Engineer: What surface does the binder cover, and what are the sequences?

Analyst: A mostly helical face of a Stutzerimonas phage tail assembly chaperone, mixing nonpolar and charged side chains. A 94-residue minibinder meets it with its third and fourth helices. All structures and binding outcomes here are computed, not measured.

Engineer: The target is: MTTKKAAIDKPFNLADFFTVPVAQAGKPLPLKKPDGTETEYHLMVLGVDAPAARQALLAVQRLFRDERNDKMTDDEKQAIAERASLQYRTALVAGWNLPIEFNKEAVGDLLTNNPGLSLEIEQFSGDRTRFFASTLAA

The starting binder is: SEKAIEKFIDTAKEIEEFLSEQFDDPDNEELFEEFLEELLSSDPSGGWELIFDFVDKIEKNSGASDDELFELMQFLQELINYVNKIQEEEEESQ

Modelled complex:
Amino acid sequence: MTTKKAAIDKPFNLADFFTVPVAQAGKPLPLKKPDGTETEYHLMVLGVDAPAARQALLAVQRLFRDERNDKMTDDEKQAIAERASLQYRTALVAGWNLPIEFNKEAVGDLLTNNPGLSLEIEQFSGDRTRFFASTLAA
Amino acid sequence: SEKAIEKFIDTAKEIEEFLSEQFDDPDNEELFEEFLEELLSSDPSGGWELIFDFVDKIEKNSGASDDELFELMQFLQELINYVNKIQEEEEESQ
Repeated sequence: MTTKKAAIDKPFNLADFFTVPVAQAGKPLPLKKPDGTETEYHLMVLGVDAPAARQALLAVQRLFRDERNDKMTDDEKQAIAERASLQYRTALVAGWNLPIEFNKEAVGDLLTNNPGLSLEIEQFSGDRTRFFASTLAA
Repeated sequence: SEKAIEKFIDTAKEIEEFLSEQFDDPDNEELFEEFLEELLSSDPSGGWELIFDFVDKIEKNSGASDDELFELMQFLQELINYVNKIQEEEEESQ
């Protein structure tokens, strides 16, 4: 109750309600080893409201549309979709604090070989409450 | 939980409304029903195959602008997130 006046003193700023700039800058997703051990590492992941995330999503739908045809089997369509989803999730990763230079090929290798992380990137990007609450560890 | 199930149902209704408002093809509701049946019976990690296939069928039936495709795919991602949350909560209650 006594802190209510201090919070009210803050002037209104419409930009406090903007999601796009924060989503485009990205938020940290902590990395864990497969055994659940916490690490000091994180990926910087774009939020779904980011212009780059929108463009990546549209690009992978176009990839699926352009590569499919009526003669393909379900397995062949599934393979295109798996490649497209990997491409989308890779595009959501905008950086990291790993002790190697950031590069998208390495992101692709990581997600290919860690399907749980690949899915978690997408879930984190799309869970607005979790995404906007995420901060770097001190 | 009941909250995640309610969110799933609400999102599915929003998608049905979106399809009827933005696309002029009655077959789209049947396609969405087939999508839902497959989504609920499959492993949620494979949801992208379902999204791309469904969106491709909608575009083939009705056409779609980039804005319409984006909005539809965002709704479908949200839907899959609720399915994943429901399954995650089921595993925790075991």

Each mutant builds on the best design so far. What do the binder mutations Phe52Arg, Asp56Ser and Met73Glu do together?

Analyst: Predicted affinity falls sharply, and no reliable complex emerges. Phe52 lay against the target's Val60, Gln61, Phe64, Ala81 and Ala84, Met73 against Leu57, Leu58 and Gln61, and Asp56 paired with Arg68. Charges probably suit those largely nonpolar patches poorly, but no single mutation can be blamed.

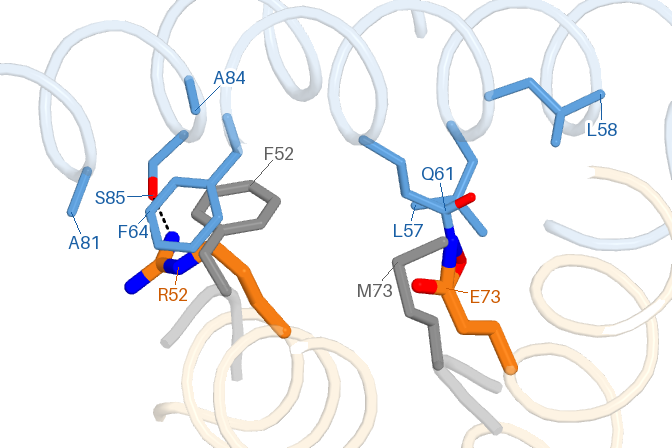
Phe52Arg and Met73Glu near Leu57, Gln61 and Phe64, with old side chains gray, new ones orange and target residues blue. Throughout, dashed lines are the polar contacts of just the one model drawn; the text counts only contacts that most of the models share.

Engineer: What about Asn81Asp, on the fourth helix?

Analyst: Computed binding is essentially unchanged, so it is not kept. Asparagine only grazes the target's Gln123 and Gly126, and aspartate only Gly126, which suggests a peripheral position.

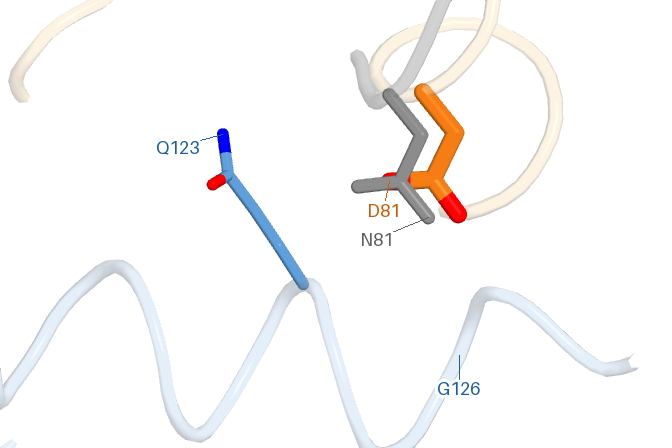
Asn81Asp beside the target's Gln123 and Gly126.

Engineer: And Asp66Met?

Analyst: The calculation disfavors it. The binder's aspartate formed a salt bridge with the target's Arg62, which methionine cannot replace. That loss may be the cause, though the mutant's placement is too uncertain to read.

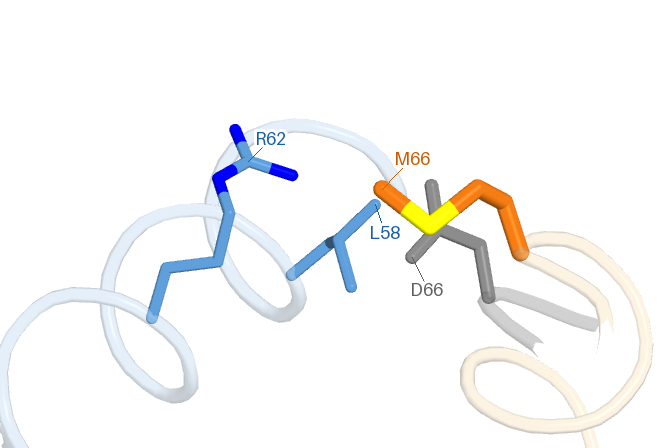
Asp66Met with the target's Leu58 and Arg62.

Engineer: How does Phe70Trp fare?

Analyst: Predicted affinity rises, making this the best design so far. Phenylalanine rested against the target's Arg54 and Leu57, while tryptophan keeps only Arg54. Nearby, the binder's Asp66 gains Leu58 and Gln74 gains Val48, though Gln77 loses Leu57. The larger ring may seat the fourth helix better.

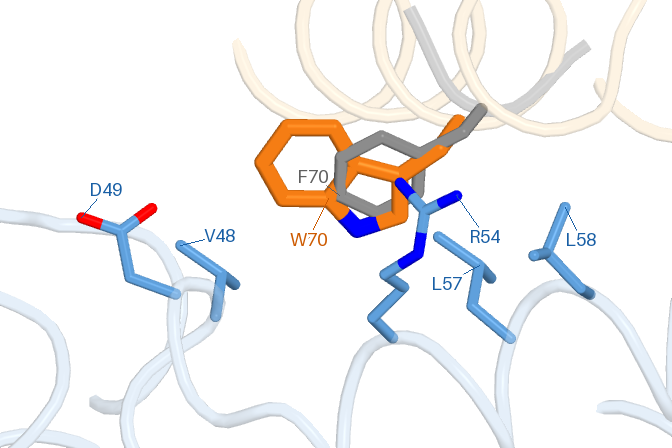
Phe70Trp among the target's Arg54, Leu57 and Leu58.

Engineer: With Trp70 in place, what about Phe52Tyr, Asp56Gln and Asp66Trp?

Analyst: Computed binding goes far down, with no dependable docking. The aspartates that paired with the target's Arg68 and Arg62 are gone, and tyrosine brings a hydroxyl to the patch around Val60 and Phe64. Any of these could contribute.

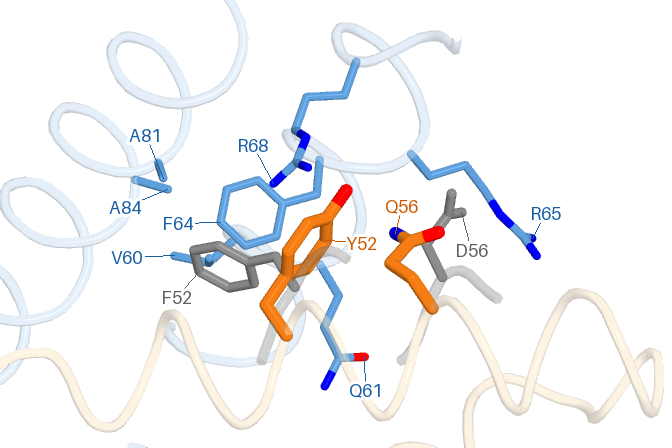
Phe52Tyr and Asp56Gln near the target's Val60, Phe64 and Arg68.

Engineer: And Phe52Gln alone?

Analyst: Predicted affinity falls. Of phenylalanine's partners, glutamine retains only the target's Phe64. The binder's Trp48 leaves Leu57 for Val60, Phe64 and Ala84, and Asp56 loses its bridge to Arg68. A polar amide seems a poor filler for this hydrophobic spot.

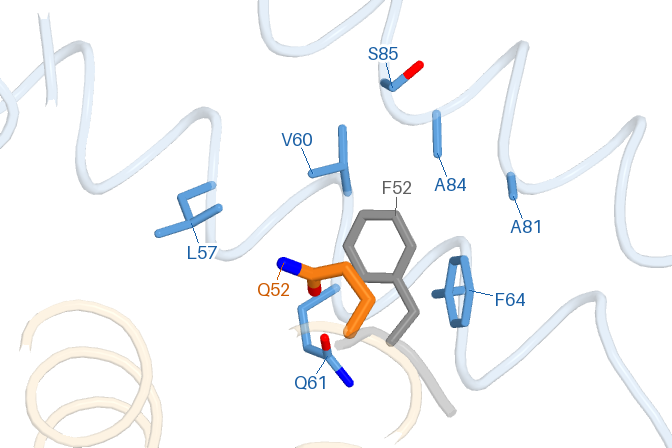
Phe52Gln with the target's Val60, Gln61, Phe64 and Ala81.

Engineer: What does Gln74Asp do?

Analyst: It is disfavored by the calculation. The binder trades contact with the target's Val48 for a salt bridge to Arg128. Elsewhere, Asp53 replaces Asp56 as the partner of Arg68, and Phe52 loses Ala81. Covering Val48 may be worth more than the new charge pair.

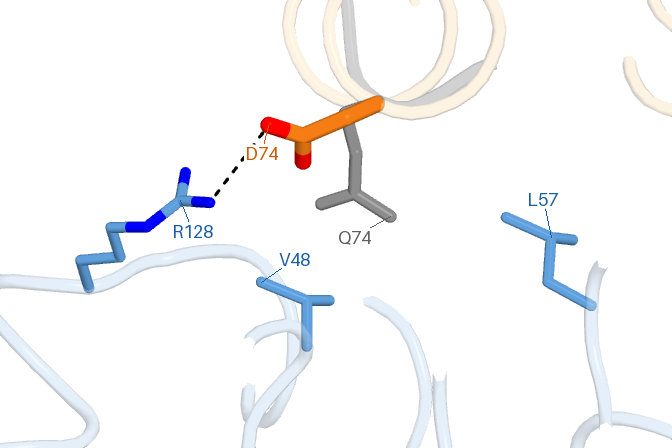
Gln74Asp with the target's Val48, Leu57 and Arg128.

Engineer: What happens with Met73Arg?

Analyst: Predicted affinity falls steeply, and the binder finds no convincing position. Methionine nestled against the target's Leu57, Leu58 and Gln61. Burying a charge beside those leucines is probably costly.

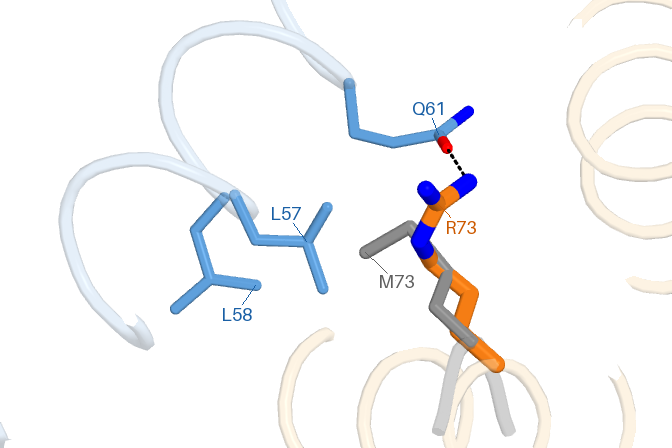
Met73Arg facing the target's Leu57, Leu58 and Gln61.

Engineer: And Trp48Arg, on the third helix?

Analyst: Computed binding holds about level, and Trp48 stays. Tryptophan touched the target's Leu57, Ser85 and Tyr88 and hydrogen-bonded to Glu122. Arginine keeps only Glu122, now through a salt bridge, which may offset the lost packing.

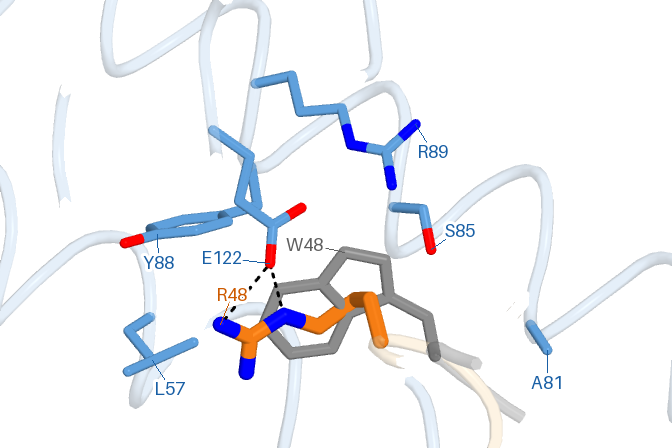
Trp48Arg near the target's Leu57, Ser85, Tyr88 and Glu122.

Engineer: How about Glu49Asp, Leu69Arg and Asn84Trp together?

Analyst: The calculation disfavors the combination. The shorter Asp49 loses the target's Gln78. Arg69 meets Leu58 and hydrogen-bonds to Gln61, but sits near the positive Arg62 and Arg65. Trp84 gains Leu119 and Gln123. Repulsion and lost contact may outweigh the additions, though their shares are unknown.

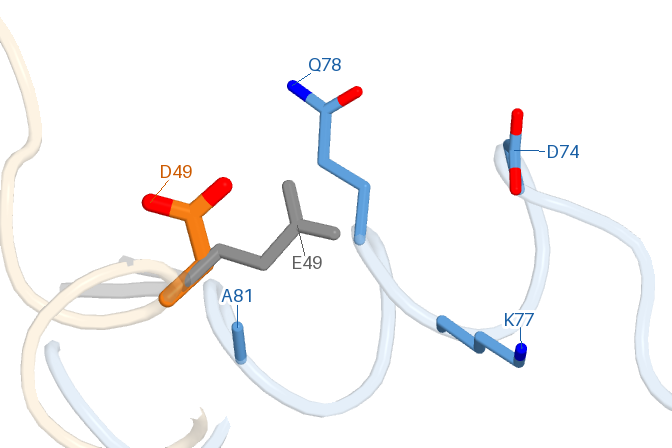
Glu49Asp near the target's Lys77, Gln78 and Ala81.

Engineer: What about Val55Gln, Glu59Gln and Gln77Ala?

Analyst: Computed binding drops a long way, leaving no trustworthy complex. Val55 lay against the target's Gln61, Glu59 paired with Arg65, and Gln77 just brushed Tyr88 and Glu122. Losing the packing or the salt bridge could matter, but the effects cannot be separated.

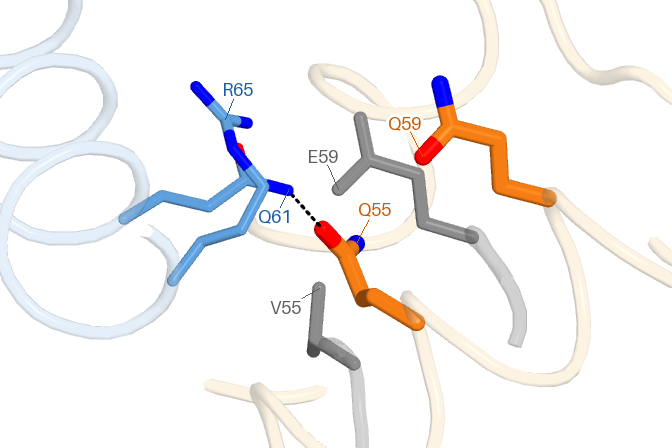
Val55Gln and Glu59Gln with the target's Gln61 and Arg65.

Engineer: And Asp53Trp with Asp66Gln and Gln74Tyr?

Analyst: This mutant is strongly disfavored by the calculation, and its binding mode is unresolved. Asp53 had little contact with the target's Phe64, Gln74 touched Val48, and Asp66 paired with Arg62. That bridge is forfeited again, and the new rings might also crowd the interface.

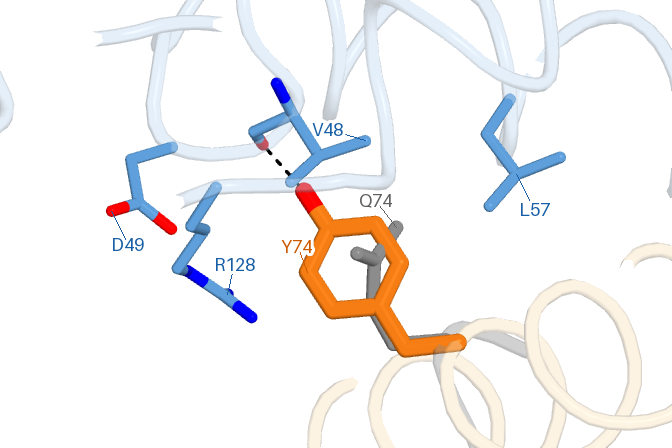
Gln74Tyr near the target's Val48, Leu57 and Arg128.

Engineer: What does Glu49Leu do?

Analyst: Computed binding goes up, and Leu49 joins Trp70 in the best design so far. Glutamate lay against only the target's Gln78, whereas leucine also reaches Phe64, Lys77 and Ala81. It appears to extend the hydrophobic patch beside the binder's Phe52, enough to outweigh losing Met73's contact with Leu58 and Lys85's bridge to Asp127.

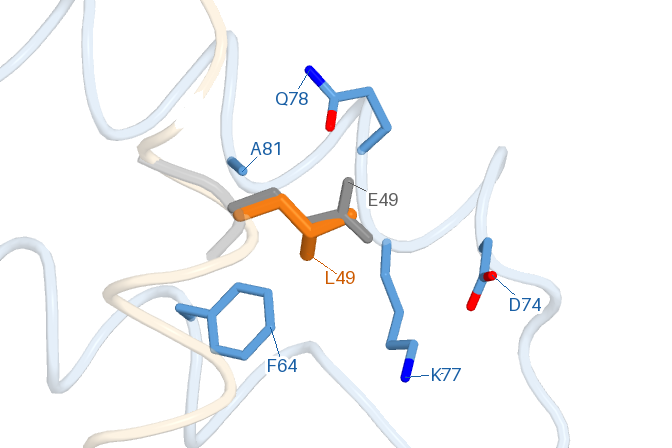
Glu49Leu among the target's Phe64, Lys77, Gln78 and Ala81.

Engineer: From there, how does Ile51Tyr fare?

Analyst: Predicted affinity falls. Isoleucine skims the target's Gln61, and tyrosine merely skims Leu57. The binder's Asp53 loses a salt bridge to Lys77 while Asn81 gains Gln123, but the contacts offer no clear explanation.

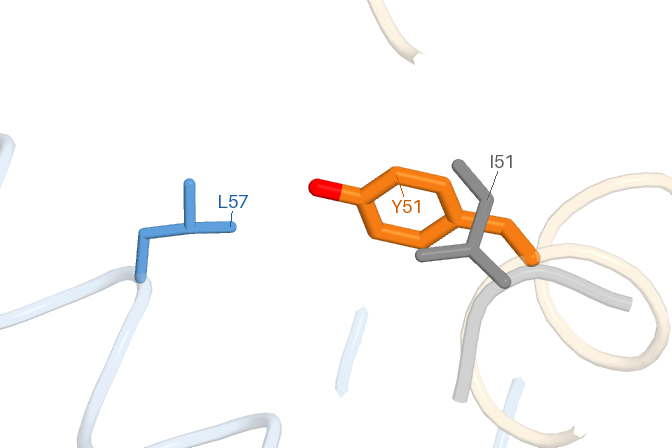
Ile51Tyr beside the target's Leu57.

Engineer: And Met73Glu by itself?

Analyst: Computed binding goes down sharply, with no credible arrangement of the chains. Methionine was covering the target's Leu57 and Gln61. Since both charges do badly here, the position probably needs a nonpolar side chain.

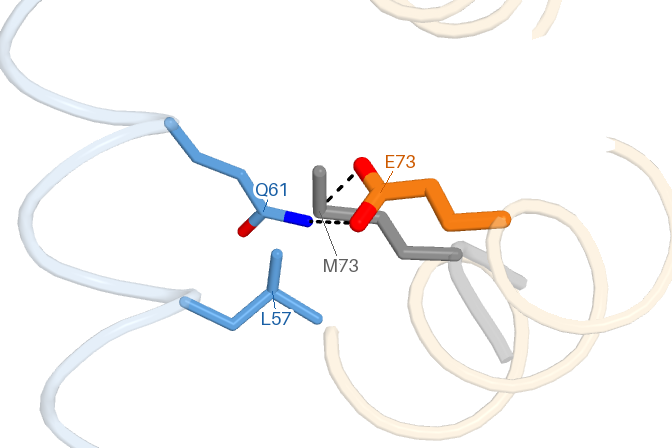
Met73Glu facing the target's Leu57 and Gln61.

Engineer: What about Asp66Trp alone?

Analyst: The calculation heavily disfavors it. The binder shifts, and position 66 leaves the target's Leu58 and Arg62 for Phe64, Arg65 and Arg68, with a backbone hydrogen bond to Gln61. Leu49 loses Phe64, and Phe52 loses Val60 and Gln61. As with methionine, the Arg62 bridge is missing, suggesting that it helps anchor the binder.

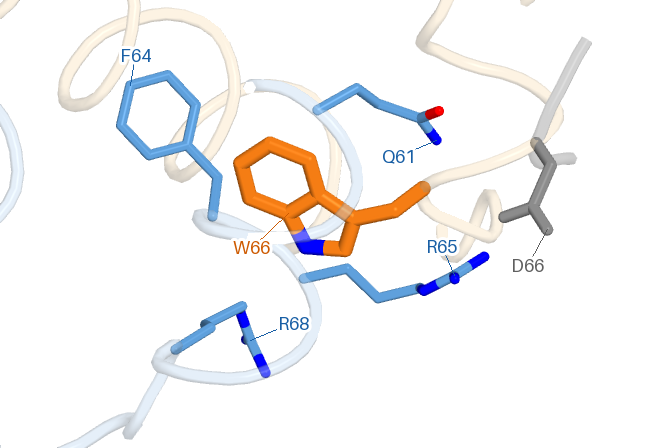
Asp66Trp with the target's Gln61, Phe64, Arg65 and Arg68, the old binder laid onto the new pose.

Engineer: How do Phe52Ile, Asp67Tyr and Leu69Gln do together?

Analyst: Predicted affinity plunges, and the placement is unreliable. Asp67 paired with the target's Arg54, while Leu69 hardly reached Leu58. Removing that bridge may hurt, or isoleucine's branched shape may fit poorly against Val60 and Phe64. This mutant cannot distinguish them.

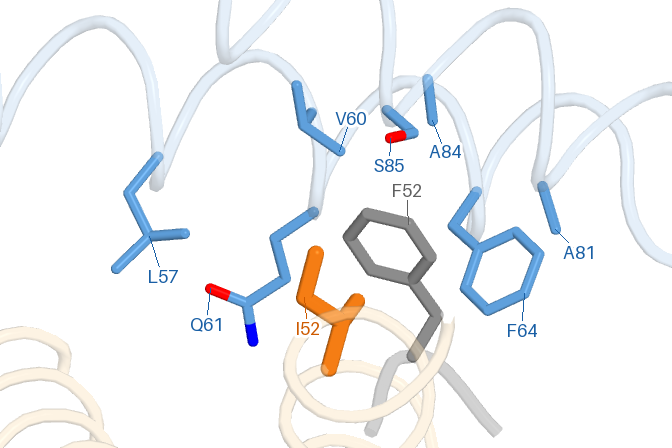
Phe52Ile near the target's Val60, Gln61, Phe64 and Ala81.

Engineer: And Phe52Leu, Gln74Arg and Asn81Asp?

Analyst: Predicted affinity rises, and all are kept. Leu52 holds the target's Val60, Gln61, Phe64 and Ala81, giving up Ala84 and a backbone hydrogen bond to Gln61. Arg74 keeps Val48 and adds Leu57, despite the like charge of Arg128 nearby. Asp81 stays marginal beside Gln123. The binder's Trp48 also gains Val60, Asp56 gains Phe64, and Trp70 regains Leu57. Closer packing is a plausible cause, but no mutation earns individual credit.

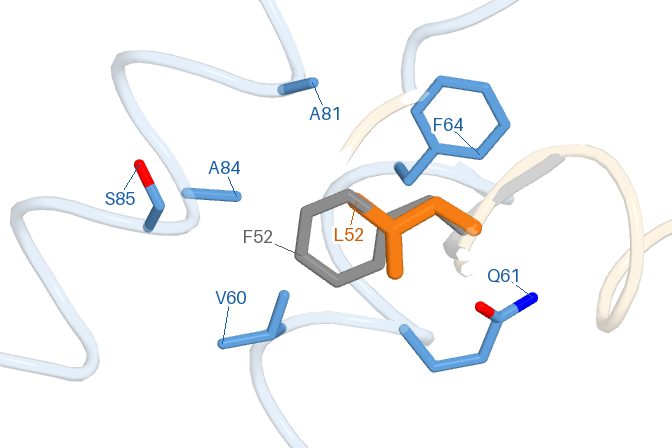
Phe52Leu among the target's Val60, Gln61, Phe64 and Ala81.

Engineer: Which design is best overall?

Analyst: That last mutant, carrying Glu49Leu, Phe52Leu, Phe70Trp, Gln74Arg and Asn81Asp. Its interface is confidently modelled, and its predicted binding is far better than the start's.

Its sequence is: SEKAIEKFIDTAKEIEEFLSEQFDDPDNEELFEEFLEELLSSDPSGGWLLILDFVDKIEKNSGASDDELWELMRFLQELIDYVNKIQEEEEESQ

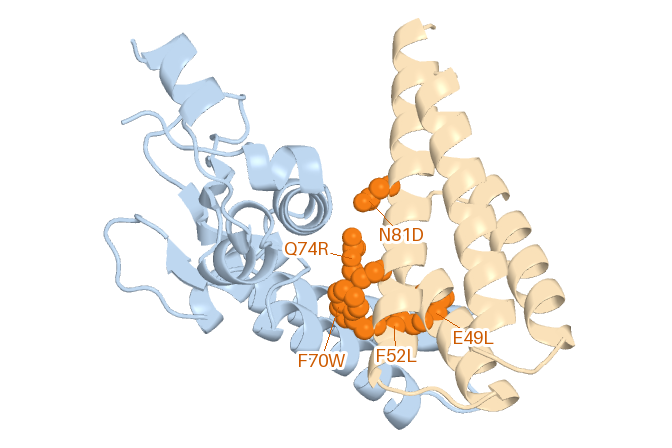
The final complex, target pale blue and binder pale orange, with side chains that differ from the start as orange spheres.

Engineer: So what does this target want from a binder?

Analyst: The predictions favor a hydrophobic center bordered by acidic side chains. On the binder's third helix, that means leucine at 49 and leucine or phenylalanine at 52, covering the target's Phe64 and Ala81. Position 48 accepts tryptophan or arginine opposite Glu122. On the fourth helix, they favor tryptophan at 70 against Arg54, methionine at 73 against Leu57 and Gln61, and a side chain at 74 long enough to reach Val48.

Around the edge, the binder's Asp53, Asp56, Glu59, Asp66 and Asp67 pair with the target's Lys77, Arg68, Arg65, Arg62 and Arg54, respectively. Only Asp66 among them is changed in isolation, so its support is firmest. The predictions argue against either charge at 73, glutamine at 52, aspartate at 74, tyrosine at 51, and trading Asp66 for a large nonpolar residue.